Q: The target is the THUMP domain of a probable tRNA sulfurtransferase from Methanothermobacter thermautotrophicus: DEALDRLSKIFGIVSFSPAVTAETGFDSIEDSLREYIHELRSEGLLTSRTPFAIRCRRVGEHDFTSQEMAAFAGSVVVGEIGAPVDLGNPDLEIHLEIREDETYIYHRV

The starting design is a 63-residue minibinder: MDSPYRAIVRDKALGFGIVLSLADEESQEELIEVAEILMEEDGVSLNELLELLKKFKPEKKNQ

Structure prediction before any mutation:
Amino acid sequence: DEALDRLSKIFGIVSFSPAVTAETGFDSIEDSLREYIHELRSEGLLTSRTPFAIRCRRVGEHDFTSQEMAAFAGSVVVGEIGAPVDLGNPDLEIHLEIREDETYIYHRV
Amino acid sequence: MDSPYRAIVRDKALGFGIVLSLADEESQEELIEVAEILMEEDGVSLNELLELLKKFKPEKKNQ
Repeated sequence: DEALDRLSKIFGIVSFSPAVTAETGFDSIEDSLREYIHELRSEGLLTSRTPFAIRCRRVGEHDFTSQEMAAFAGSVVVGEIGAPVDLGNPDLEIHLEIREDETYIYHRV
Repeated sequence: MDSPYRAIVRDKALGFGIVLSLADEESQEELIEVAEILMEEDGVSLNELLELLKKFKPEKKNQ
């Protein structure tokens, strides 16, 4: 209960999102992303008319850049859904929070 | 808008987590410590933590 009171007083929480996990890497991220966007499509949040953007943030050492992963992930969404990319004013953001060995995939509307 | 301060809280058994954006380093450090206490000492599950966050910090248009 002391910890609950402390949680309620963290006024600096800007946002929070549940996320699915994937092993960090192109193949594992692709597999998890396909499942994730299939669910978004089933919920009506992602259609071929939904402008979207991929947002990658990467912490750690990897043999790829955030730009390379974002481009790759975007190509997966375009290939699977046919949605248009709009980096400046998307209706849907798909986020990849990339760490050394695990990546977290979530979205914001 | 996103800040550079992030916290990730996850449950090893469930294959998902919560990604949080914090306004400053102080909030980030407090979130991490409090989440550890809630989950490891008080037995709060990840789903229960998500519901508490929704209760204390309601967000429009989040999942």

Where do they meet?

A: The binder's second strand pairs, backbone to backbone, with the target between G12 and T21. Its first strand lies against target R57, E97, R99, E102 and Y104, while its helices cover a largely hydrophobic surface including target L4, L7, I10 and F16. All structures and binding effects here are computed predictions, not measurements.

Q: Taking that as the parent sequence, what does L22->F do in the binder's second strand?

A: Predicted affinity stays about the same. Phenylalanine rests against target I13 just as leucine does, so the larger ring appears to find nothing extra to cover. The parent keeps L22.

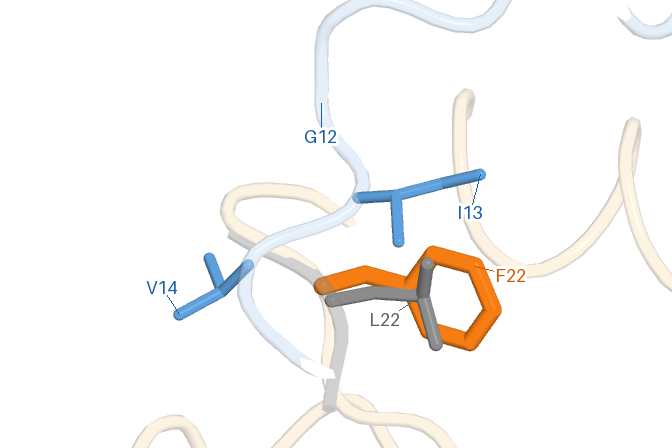
Binder L22->F beside target G12, I13 and V14, with the old side chain gray, the new one orange and target residues blue. Each close-up shows one of several predicted models, with close polar atoms joined by dashes; only those that persist from model to model count as bonds in the text.

Q: What about V9->P, L31->F and K57->H together?

A: Predicted affinity decreases sharply, and the design is dropped. In the first helix, F31 adds target L7 to its I10 contact. In the tail, H57 hydrogen-bonds to the backbone of target L7 instead of S8 and I10. Position 9 has no steady target contact either way, but proline lacks a backbone NH and could disrupt the first strand. No single change can be blamed.

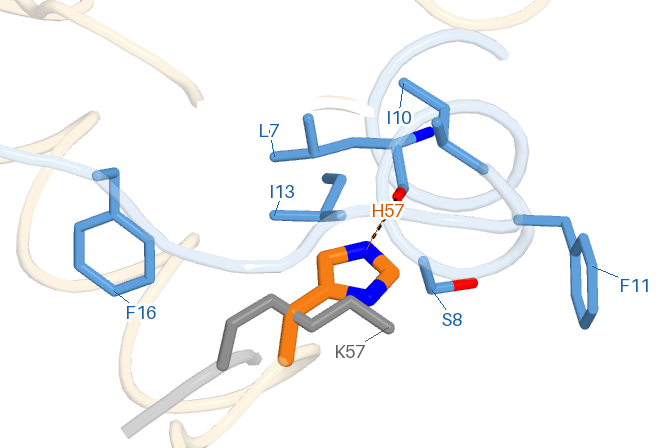
Binder K57->H among target L7, S8, I10, F11, I13 and F16.

Q: And R10->L, in the first strand?

A: Predicted affinity is essentially unchanged, so R10 stays. Leucine gives up arginine's salt bridge to target E102 and only grazes Y104. Binder K12 pairs with E102 instead, which may compensate.

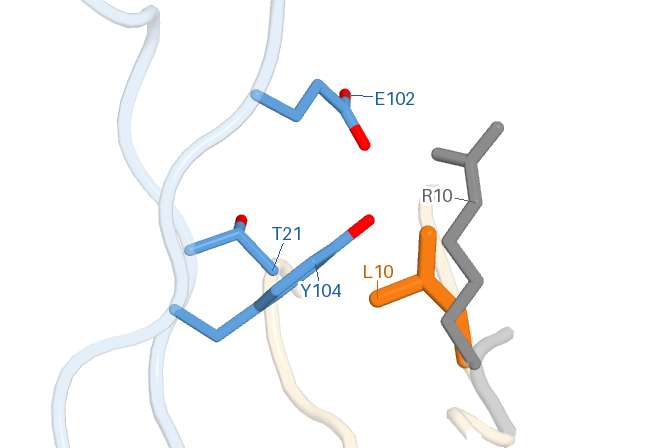
Binder R10->L near target T21, E102 and Y104.

Q: How does L20->V fare in the second strand?

A: It leaves predicted affinity about level and is not kept. Valine, whose branched shape suits strands, preserves leucine's contact with target F16 and also touches I13, without evident benefit.

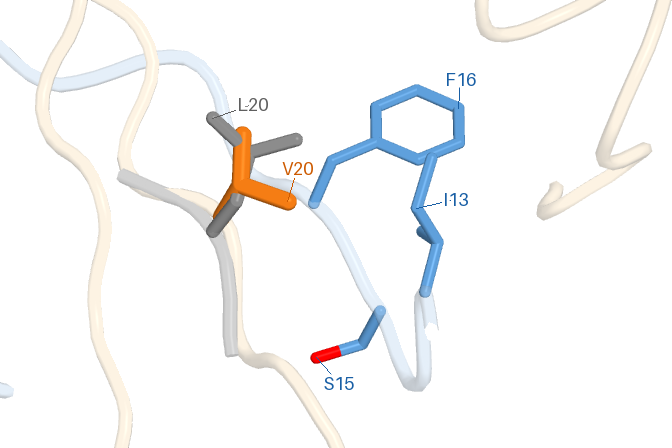
Binder L20->V with target I13, S15 and F16.

Q: What if R10->E reverses that position's charge?

A: Predicted affinity hardly moves, and the parent stands. Glutamate puts a negative charge near target E102 in place of the salt bridge, though it still contacts Y104 and hydrogen-bonds to it. The bridge seems dispensable.

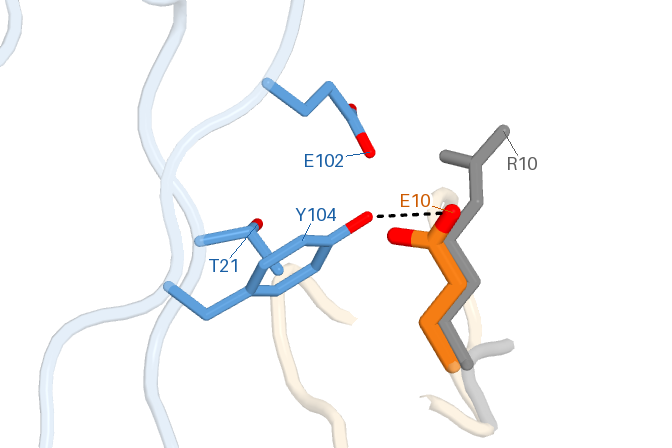
Binder R10->E near target T21, E102 and Y104.

Q: What happens with A23->W, in the loop after the second strand?

A: There is a large decrease in predicted affinity, so A23 stays. Alanine nestles against target G12, and their backbones share a hydrogen bond. With tryptophan, the binder cannot be placed reliably. Such a close approach probably leaves no room for a bulky ring.

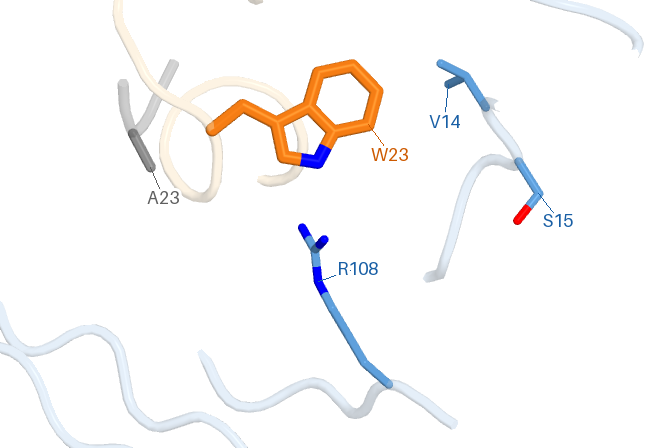
Binder A23->W, with the old binder overlaid on the new pose, near target V14, S15 and R108.

Q: Suppose a design combines L20->V, A23->I and V34->W?

A: Predicted affinity decreases steeply, and none is kept. V20 still touches target F16, and I23 retains the G12 contacts. In the first helix, W34 adds target I10 to R6 and L7, while binder E30 loses its salt bridge to target R6. Crowding at 23 or 34 is plausible, but their effects cannot be separated.

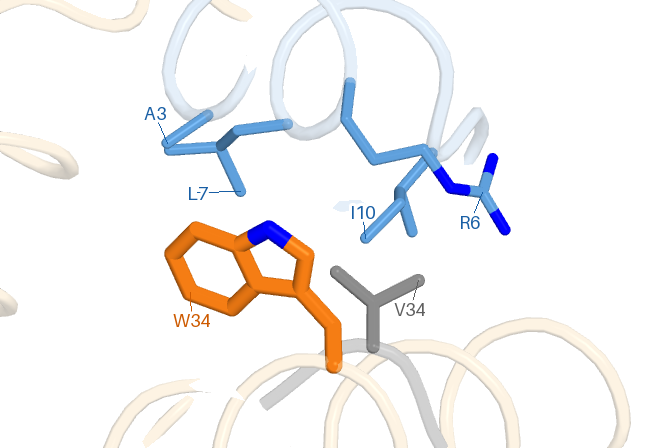
Binder V34->W against target A3, R6, L7 and I10.

Q: What of R10->A, G17->A and K57->H?

A: This design shows a large decrease in predicted affinity and is set aside. In the parent, R10 pairs with target E102, G17 bonds to the backbone of A19, and K57 to that of S8 and I10. The new arrangement is too uncertain to read. A methyl at 17 might hinder strand pairing, and H57 recurs from another poor design, but neither is tested alone.

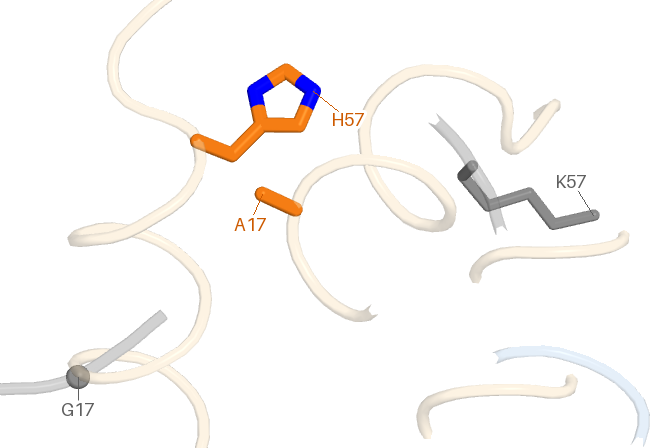
Binder K57->H and G17->A, with the old binder overlaid on the new pose.

Q: And Y5->A, in the first strand?

A: Predicted affinity decreases greatly, so Y5 remains. Tyrosine only brushes target R57, yet the alanine design has no dependable placement. Target contacts do not explain this; the ring may support the binder's own fold.

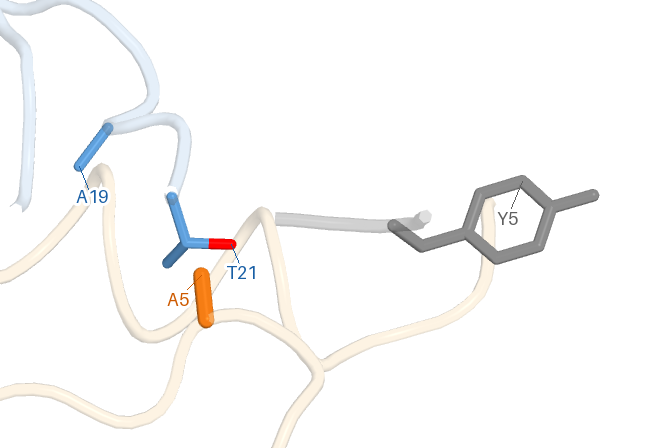
Binder Y5->A, with the old binder overlaid on the new pose, near target A19 and T21.

Q: What does F16->K do in the binder's second strand?

A: Predicted affinity increases slightly, and this becomes the parent sequence. Both side chains merely skim target A19, V20 and T21, so contacts offer no explanation. Lysine may be better suited to a position that could be partly exposed to water.

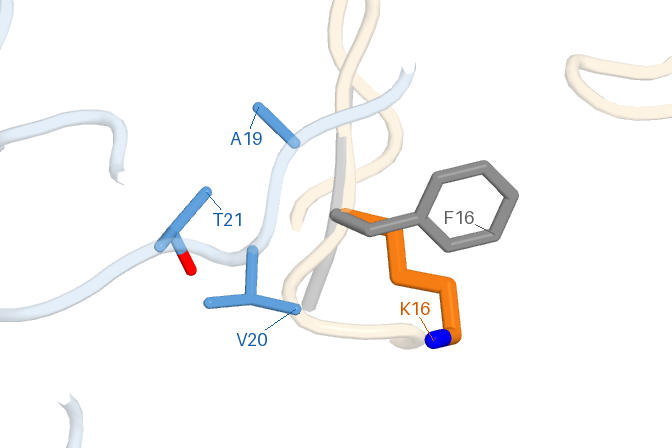
Binder F16->K beside target A19, V20 and T21.

Q: How about E33->Q, in the first helix?

A: Predicted affinity holds steady, and E33 stays. A salt bridge to target R6 becomes a hydrogen bond, suggesting that a neutral polar partner serves about as well.

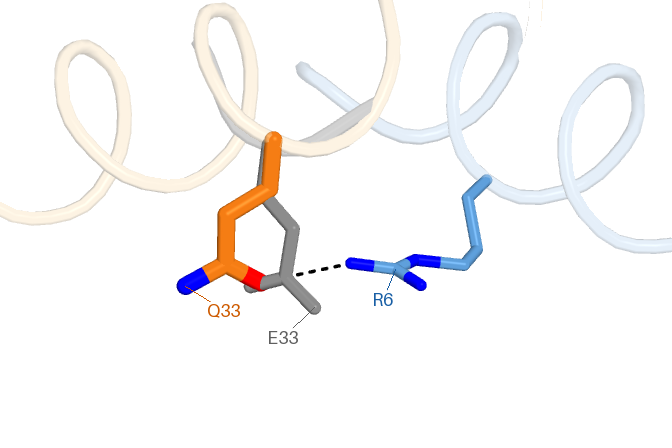
Binder E33->Q facing target R6.

Q: And I8->V, in the first strand?

A: No appreciable shift in predicted affinity follows, so the parent stands. Valine is one carbon smaller but reaches target R99 and Y104 as isoleucine does.

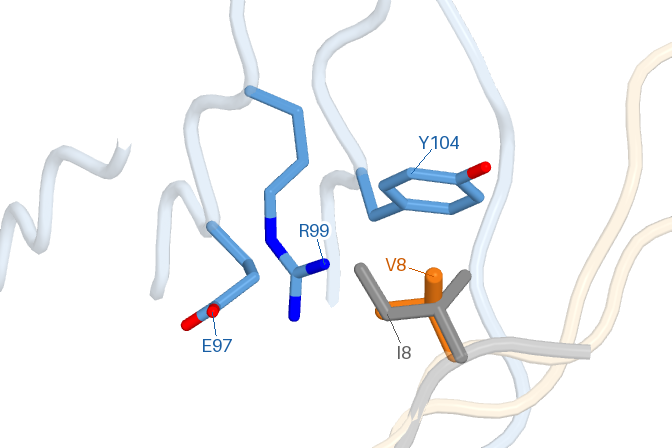
Binder I8->V near target E97, R99 and Y104.

Q: What comes of L20->V, L22->F and L50->Y together?

A: Predicted affinity decreases, and the design is dropped. Each position keeps its target partners: F16 for 20, I13 for 22, and F16 and P18 for 50 in the second helix. Some first-strand contacts disappear. Since the first two changes are neutral singly in the earlier parent, the larger, more polar tyrosine is a suspect, though the combination could be responsible.

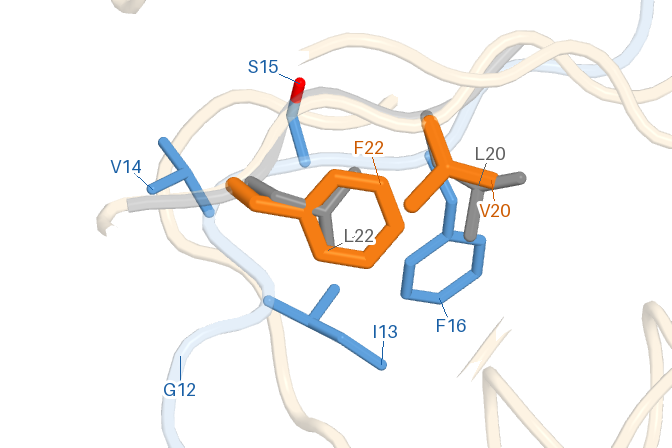
Binder L20->V and L22->F along target G12 through F16.

Q: What about S3->Q, R6->W and A23->S in the binder?

A: Predicted affinity is much the same, and none carries forward. Near the N-terminus, Q3 loses a backbone hydrogen bond to target R57. W6 gives up the salt bridge to target E97 but also removes a positive charge beside R57, possibly an even trade. S23 keeps the target G12 contacts and adds a hydrogen bond to its backbone, consistent with a small residue fitting here.

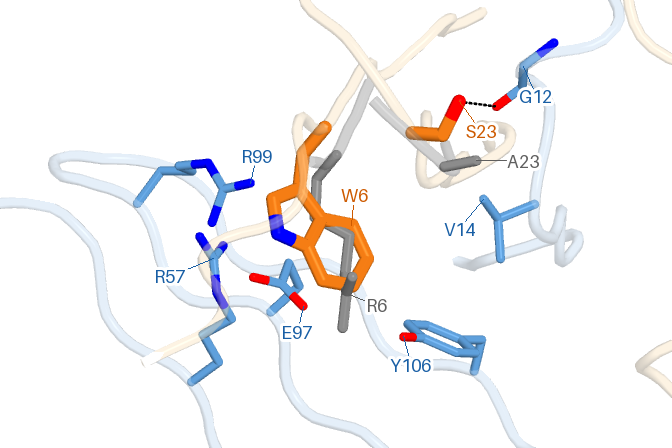
Binder R6->W and A23->S with target G12, V14, R57, E97, R99 and Y106.

Q: How does R10->Y compare with the parent?

A: The two are about equal in predicted affinity, so R10 stays. Tyrosine lies against target Y104 without arginine's hydrogen bond to it or salt bridge to E102. This position apparently needs no particular charge.

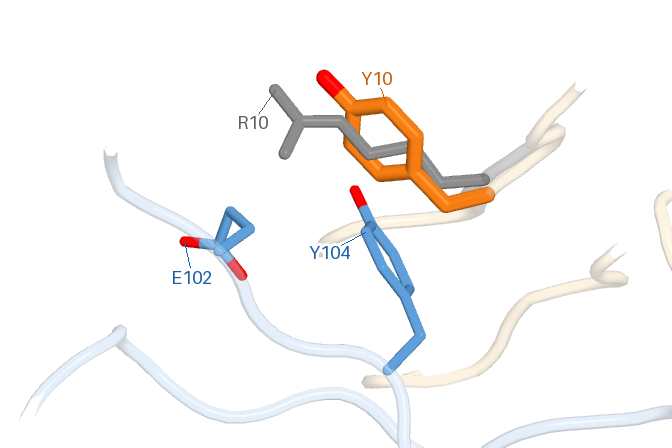
Binder R10->Y beside target E102 and Y104.

Q: What does K57->M do in the tail?

A: Predicted affinity increases, and M57 joins K16 in the parent sequence. In the outgoing parent, lysine touches target I13 and F16. Methionine keeps only I13, while binder K60 gains contact with I13 and hydrogen bonds to the backbone of target F11 and I13. An uncharged, flexible side chain may suit this hydrophobic spot and let the tail settle differently.

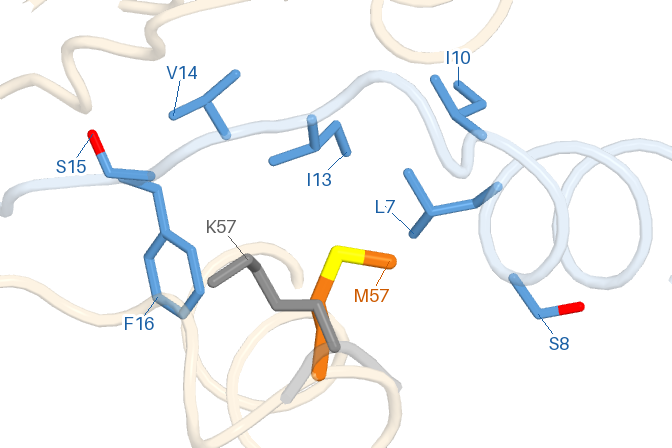
Binder K57->M among target L7, S8, I10, I13 and F16.

Q: And I8->V, L20->V and L31->F together?

A: The result is an increase in predicted affinity, and all three are kept. V8 retains target R99 and Y104, while V20 keeps I13 but loses F16. F31 extends from target I10 to L7 and I13. Both valines are neutral singly in earlier parents, so fuller hydrophobic coverage by the ring is a reasonable guess. However, F31 is never tested alone, and it also appears in the poor design with P9 and H57.

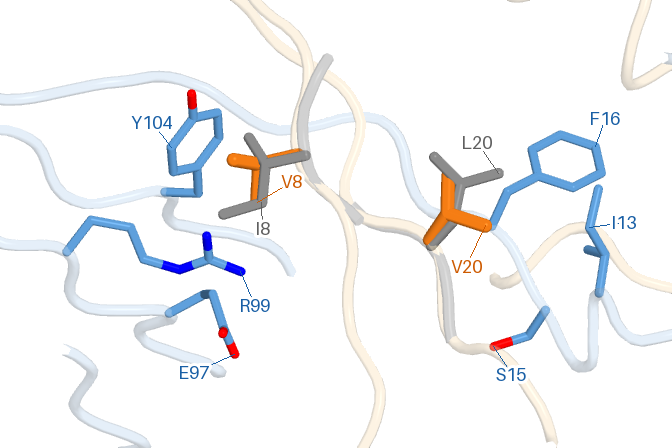
Binder I8->V and L20->V with target I13, S15, F16, E97, R99 and Y104.

Q: Which design ranks highest overall?

A: The one carrying I8->V, F16->K, L20->V, L31->F and K57->M. Its predicted affinity is far above the start's, and its modelled interface is confident. Its sequence is: MDSPYRAVVRDKALGKGIVVSLADEESQEEFIEVAEILMEEDGVSLNELLELLKKFMPEKKNQ

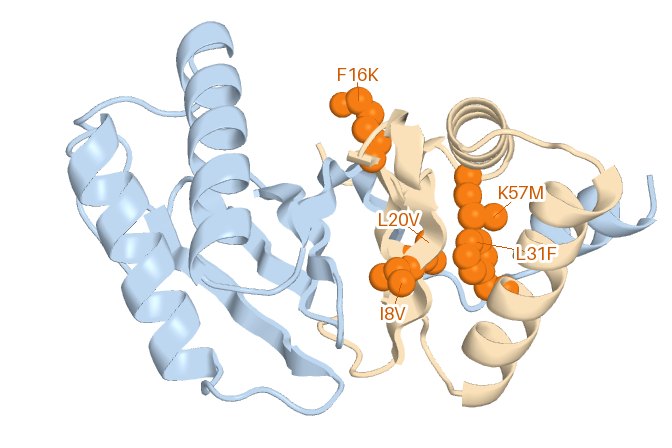
The whole final complex, with the target pale blue, the binder pale orange and side chains that differ from the start as orange spheres.

Q: So what does this target want from a binder?

A: The predictions favor a strand paired to the target's backbone through binder G15, G17, V19 and S21, followed by a small residue, alanine or serine, at 23. Around it they favor hydrophobic side chains: binder 20, 22, 31, 34 and 57 cover target L7, I10 and I13, with methionine at 57 the clearest single gain. Binder L38 and L52 cover target L4 and L7, and L50 and L53 meet target F16. Polar groups line the edges, where binder E30 and E33 face target R6 and the tail hydrogen-bonds to the target's backbone.

Binder position 10 tolerates varied chemistry, the salt bridge at 33 seems optional, and lysine is slightly preferred to phenylalanine at 16. The predictions argue against bulk at 23 and against trimming Y5 to alanine. P9, A17, W34, Y50 and H57 in the binder also deserve caution, although the evidence against them comes only from combined changes.